The starting design is a helical minibinder of 65 residues, and the prediction cannot place it reliably on its target, a phage portal protein from Paenibacillus. All structures and outcomes described here come from computation, and none from laboratory measurement.

Target sequence, possibly one domain of the protein: MKLYPASIGVVNVEEIKQGIAKRLKELFPAASVYTEQVEQGFTKPAFFVRQTEGAQKHVMNRRYIRTGTFDIAYFPVPGSSQLIRDCETVRDTLYERLELIPWEGHTYRSSGMRYTLADNVLHFYVSFEVHVMRPKEAVPTMRNLVQEEHIRHD

Starting design: DDDVEEALERMRGMSPADRRRYAERRLRRARRRGDSPQTLSLYSYLVSMYADKEARERRRRRRRR

Predicted complex (target, then binder):
């Protein structure tokens, strides 16, 4: 897969992961949230957030769709008689509250959600599609502006 | 439960590569002991997370020169 230099003015997957983490801390202030590395002792209940898949598809001209899927693993307090009910409540809350993820002036809309609940661990999978635009080459600006104005954005 | 907490404490200060290797050792031990499926899942998740970070750091090092 060849990646064009789309880093300029383009939202990346790490920003979505941070937005998810922030939302989880807001929704579940009593839970710990881990995104990359556990730097201190582990406490339950806990969320782990990790990207499992990513892809990029060319759509038209300089437009691409970048997709990413995140595994949000919830580890409930062990030994609770309400452990399954707790996981089910978390699942339902995530279905409701992860549709839109704000981060630093952007809002990311999920394109799909699913879950598994096994072995007392909830795995909640949320996917995002982000439309990105590759920057124009450094060439005569006026000619590029005329070509760009002829192609409507929106 | 407390096993994973102890493992995390012992990982303090380790590089991602060292944390991955340590988590792999703890996963193997947990399997041998017949620890709960939840404990096995947590160790598996940690191995994956540290492997991802290790790969990212290797790419950054190769690009510094």

What happens in trial 1, when the binder changes from V to P at position 4?

Result: The variant is expected to be a much stronger binder and becomes the current lead. The design now has a defined placement, with P4 in its first helix resting against target F42. Proline often suits the first turn of a helix and its ring fits well against aromatic faces, so either property may contribute.

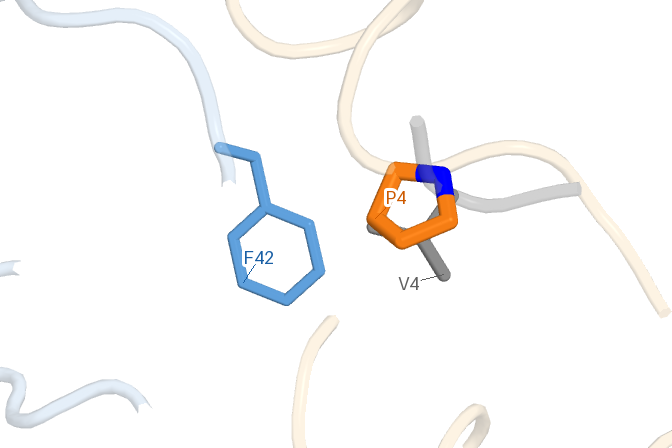
V to P at position 4 beside target F42, with the old side chain in gray, the new one in orange and the target in blue. The close-ups each come from a single predicted structure, whose polar contacts are dashed; the discussion ignores those that don't recur across predictions.

Trial 2 combines Y to T at position 45, L to A at position 46 and D to A at position 52. How does it fare?

Result: Predicted affinity falls sharply, and the mutations are dropped. In the current lead's third helix, Y45 lies against target F48, R50, D71, A73 and H123, hydrogen bonding to the backbone of the first three. Binder L46 touches target F48, and D52 forms a salt bridge with target R50. With the smaller replacements, the binder has no reliable placement. Lost bulk and polar pairing are likely causes, though no single mutation can be blamed.

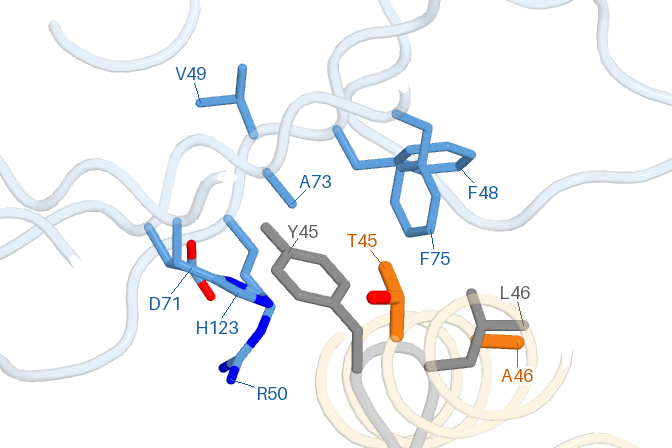
Y to T at position 45 and L to A at position 46, near target F48, R50, D71, A73 and H123.

What does L to F at position 8 do in trial 3?

Result: It is predicted to improve binding and joins P4 in the current lead. Where L8 in the first helix reaches only target F42, F8 also meets Y34 and F48. The larger, flat ring probably fills this aromatic patch better. Elsewhere, binder Q38 gains hydrogen bonds to target K44 and the backbone of N120.

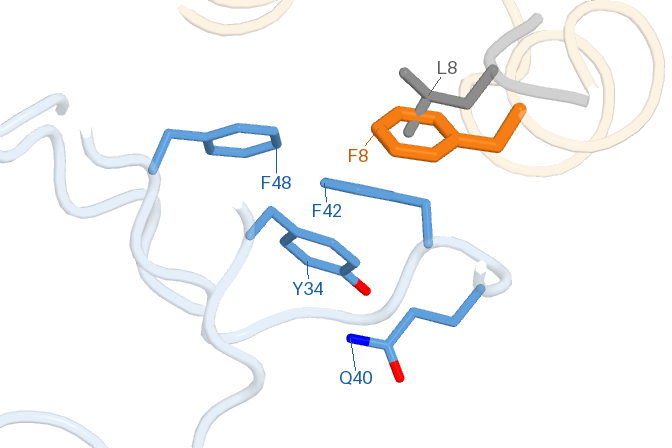
L to F at position 8, among target Y34, Q40, F42 and F48.

How does trial 4, K to Y at position 53, compare with the current lead?

Result: It comes out far behind in the prediction, so K53 stays. Both side chains touch target E36 from the third helix, and tyrosine adds hydrogen bonds to E36 and the T35 backbone. Binder R12 and R19 gain hydrogen bonds too. However, binder F8 leaves target Y34, Q38 leaves target F75, and Y45 loses its bond to the target R50 backbone. The new polar contacts seem not to repay these losses, and lysine's charge may better suit acidic E36.

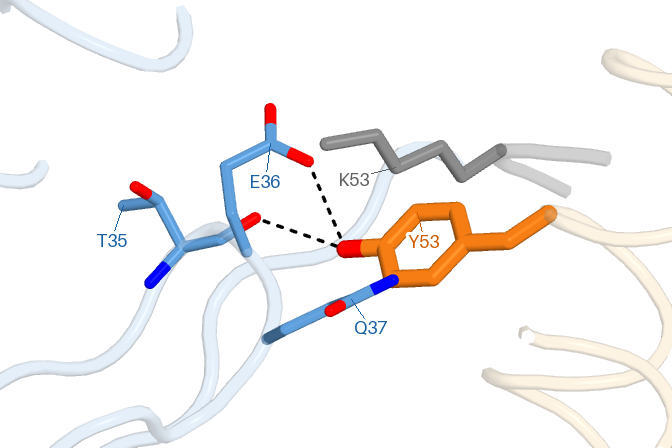
K to Y at position 53, beside target T35, E36 and Q37.

Trial 5 brings P to M at position 4, L to F at position 42 and Y to Q at position 50. What follows?

Result: This design is expected to be a much weaker binder and is set aside. M4 keeps the contact with target F42 and adds F75. At binder position 42, leucine touches target F42, F48 and F75, whereas phenylalanine retains only F48. Q50 just grazes target E36, against which Y50 rests. Binder Y45, L46 and M49 also lose contacts, suggesting a poorer seat for the third helix, but the mutations' separate effects are unresolved.

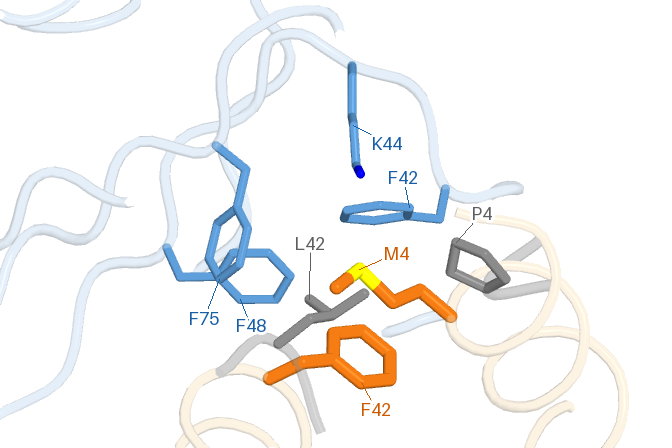
L to F at position 42 and P to M at position 4, with target F42, K44, F48 and F75.

What comes of trial 6, with E to K at position 5, P to A at position 37 and S to P at position 48?

Result: Together they are predicted to impair binding severely, and the set is discarded. In the current lead, E5 touches target F42, P37 touches target D119 and S48 touches target R50. The variant cannot be positioned with confidence. A charge reversal or a proline within a helix could each be disruptive, but this trial does not isolate a cause.

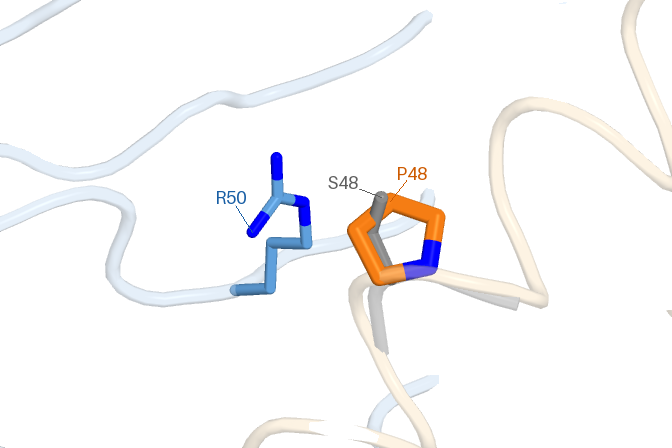
S to P at position 48 near target R50, with the variant laid onto the earlier design's pose.

What does S to P at position 48 do alone, in trial 7?

Result: Predicted affinity is about the same, and the current lead keeps S48. Proline lies against target R50 as serine does, although binder Q38 loses its contact with target V121 and its hydrogen bond to the P76 backbone. This mutation by itself therefore does not account for trial 6.

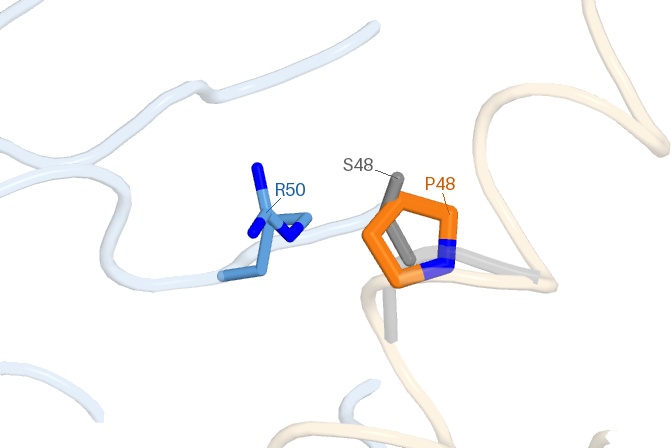
S to P at position 48, next to target R50.

And L to F at position 42 alone, in trial 8?

Result: Predicted affinity falls steeply, so leucine remains. Binder L42 nestles among target F42, F48 and F75, while the variant finds no dependable placement. The rigid ring is probably too bulky for that space, which could also explain much of trial 5.

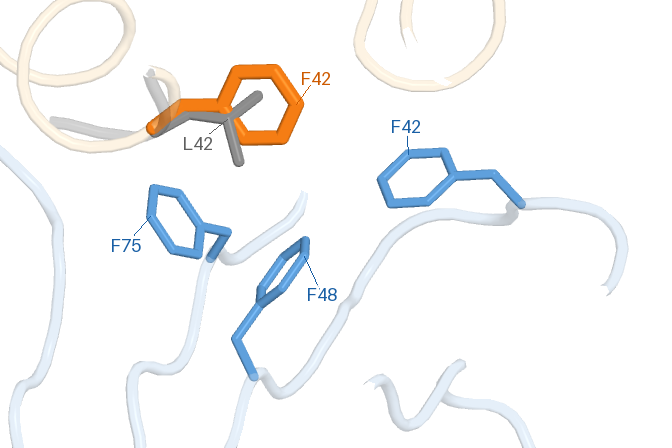
L to F at binder position 42, among target F42, F48 and F75.

Trial 9 changes L to I at position 40. What is the effect?

Result: The two designs are roughly level in the prediction, and the current lead is unchanged. Neither side chain makes lasting contact with the target from this spot in the third helix, so exchanging such similar residues plausibly matters little.

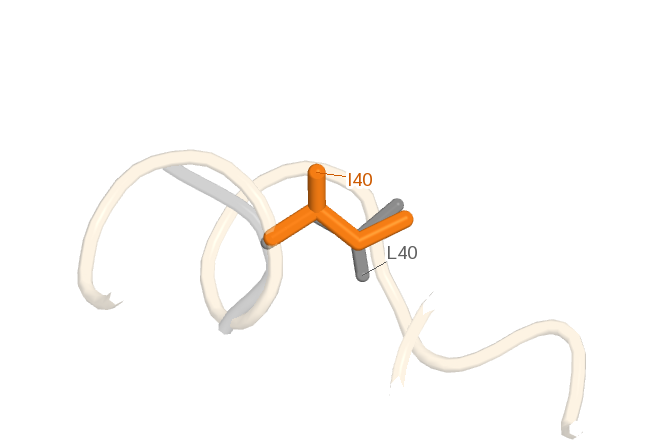
L to I at position 40, with no target residue near enough to draw.

How does S to A at position 44 turn out in trial 10?

Result: It is predicted to impair binding greatly and is not kept. Neither residue consistently touches the target, so direct contacts do not explain this. Binder S48 gains a hydrogen bond to target R50, but Q38 loses its bonds to target K44 and N120 and its contact with F75. Removing the hydroxyl may alter how the third helix sits.

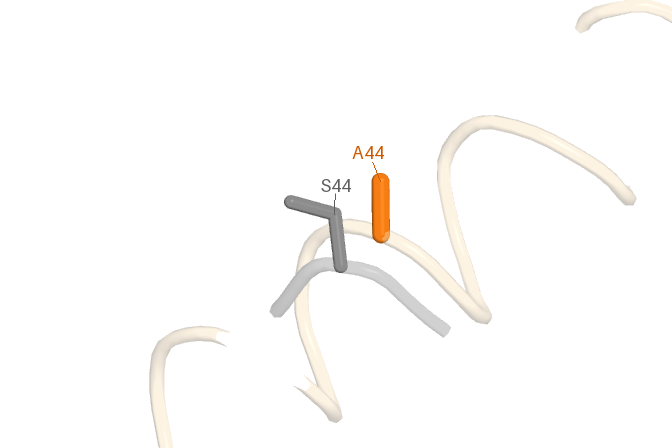
S to A at position 44, with no target residue within drawing range.

What about S to D at position 36, in trial 11?

Result: The variant comes out far behind in the prediction, and S36 stays. This loop position has no stable target contact before or after. Elsewhere, binder F8 loses target Y34, and M49 loses target T35 and R50. The effect appears indirect, perhaps through the loop that leads into the third helix.

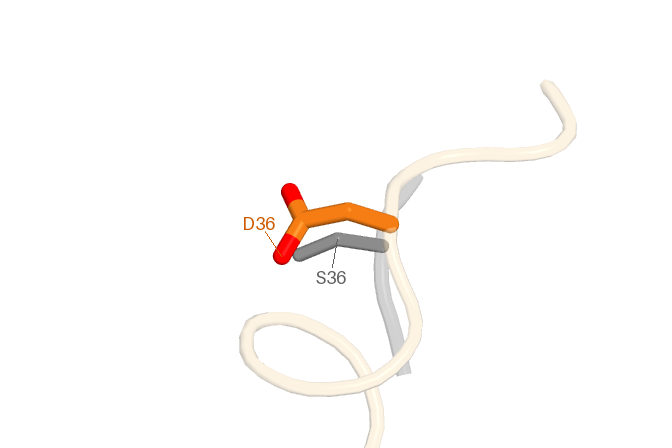
S to D at position 36, with no target residue close enough to show.

Trial 12 makes the mutation L to A at position 42. How does the design respond?

Result: It is expected to be a far weaker binder, so leucine is retained. Alanine reaches target F75 but gives up leucine's contacts with target F42 and F48. Binder F8 also loses target F48, and Q38 loses its hydrogen bonds to target K44 and N120. With trial 8, this suggests a hydrophobic space for which alanine is too small and phenylalanine too large.

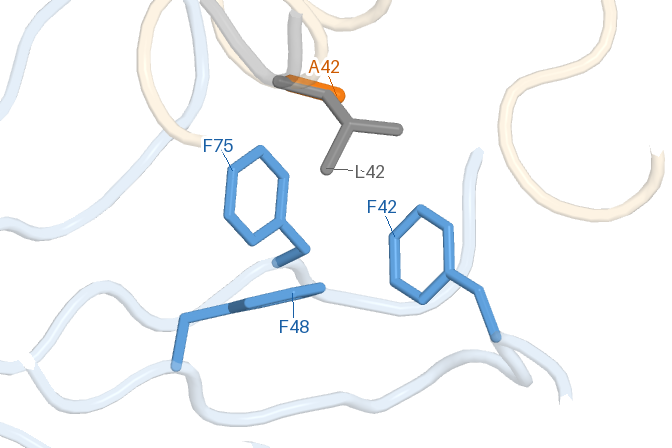
L to A at binder position 42, facing target F42, F48 and F75.

What happens in trial 13, with F to W at position 8, R to H at position 12 and R to I at position 63?

Result: Predicted affinity falls a long way, and all three are dropped. The current lead's F8 sits against target Y34, F42 and F48, while R12 only brushes target E39, Q40 and G41, and R63 skims target S7 and E148. The variant's placement is uncertain. Tryptophan may crowd the aromatic patch, but the other mutations cannot be ruled out.

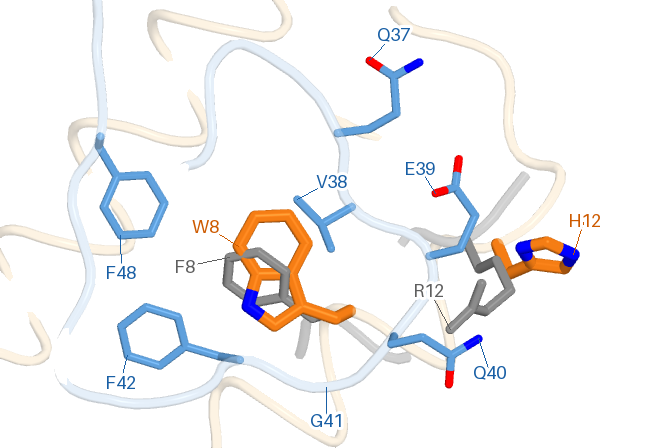
F to W at position 8 and R to H at position 12, near target E39, Q40, G41, F42 and F48.

Trial 14 combines P to A at position 37, L to I at position 40 and E to D at position 57. Where does it land?

Result: It comes out ahead in the prediction, and all three mutations enter the current lead. A37 touches target D119 as P37 does, and positions 40 and 57 have no persistent target contact in either design. The contacts do not explain the gain, and no single mutation can be credited. Since A37 is tolerated here, the loss in trial 6 may stem from K5 or from that particular combination.

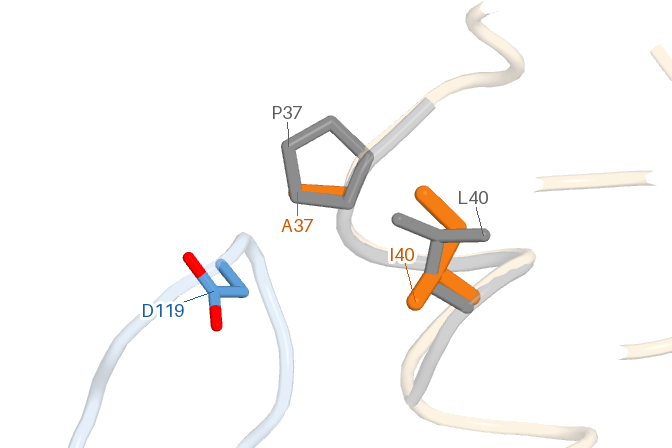
P to A at position 37 and L to I at position 40, with target D119.

What is the outcome of D to E at position 18, in trial 15?

Result: Predicted binding is essentially unchanged, and D18 stays. Neither residue holds a contact with the target from the second helix, and the mutation preserves the negative charge, which probably explains the tolerance.

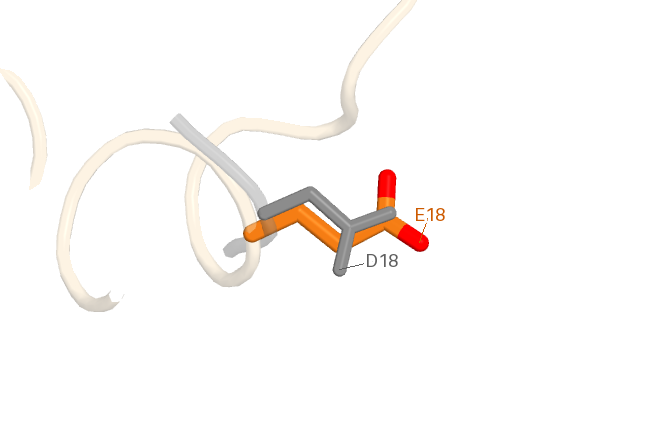
D to E at position 18, with no target residue near enough to appear.

How does trial 16 fare, with Q to H at position 38, Y to R at position 50 and D to Q at position 52?

Result: The combination is predicted to impair binding heavily and is not adopted. In the current lead, Q38 hydrogen bonds to target K44 and the backbones of P76 and N120, while resting against F75 and V121. Binder Y50 touches target E36, and D52 pairs with target R50. The variant has no trustworthy placement. Histidine may not reproduce glutamine's bonds, and neutral Q52 cannot form a salt bridge, but their shares of the loss are unknown.

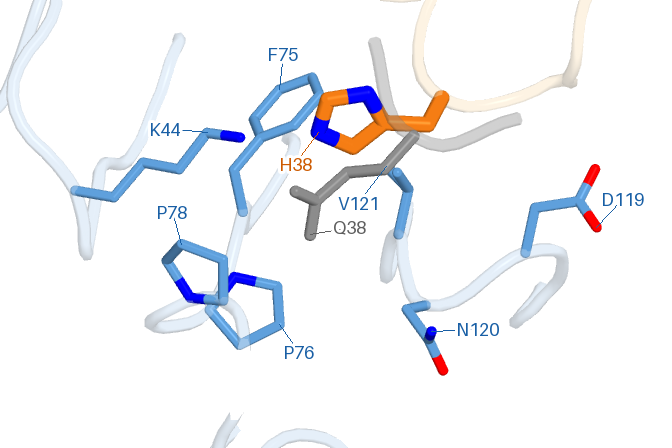
Q to H at position 38, surrounded by target K44, F75, P76, N120 and V121.

Which design is best overall?

The design from trial 14 is, carrying P4, F8, A37, I40 and D57. It comes out far ahead of the starting design in the prediction, with a confidently modelled interface.

Final design: DDDPEEAFERMRGMSPADRRRYAERRLRRARRRGDSAQTISLYSYLVSMYADKEARDRRRRRRRR

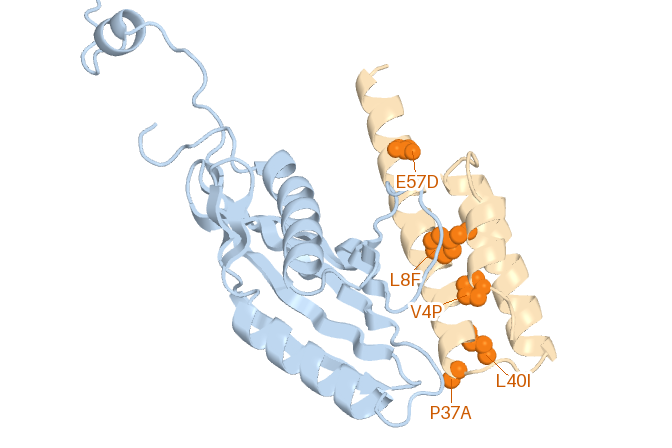
The whole final complex, with the target in pale blue, the binder in pale orange and side chains that differ from the start as orange spheres.

What does this target want from a binder?

The predictions favor well-fitted hydrophobic side chains against the target's aromatic patch of Y34, F42, F48 and F75: proline at binder position 4, phenylalanine at 8 and leucine at 42, with L46 and M49 alongside. They also favor designs that retain Q38 and Y45, which combine close packing with hydrogen bonds to the target backbone, although neither is mutated alone.

Around this core, the modelled interface pairs opposite charges: binder D52 with target R50, R19 with target E39, and R56 with target E36. Lysine is preferred to tyrosine at binder position 53, also beside E36.

The changes to avoid are phenylalanine or alanine at position 42, and combinations that strip the side chains of Q38, Y45 or D52 of their polar contacts. The predictions also favor keeping serine at 36 and 44, a reminder that positions without lasting target contact can still matter, even though conservative exchanges at 18 and 40 are tolerated.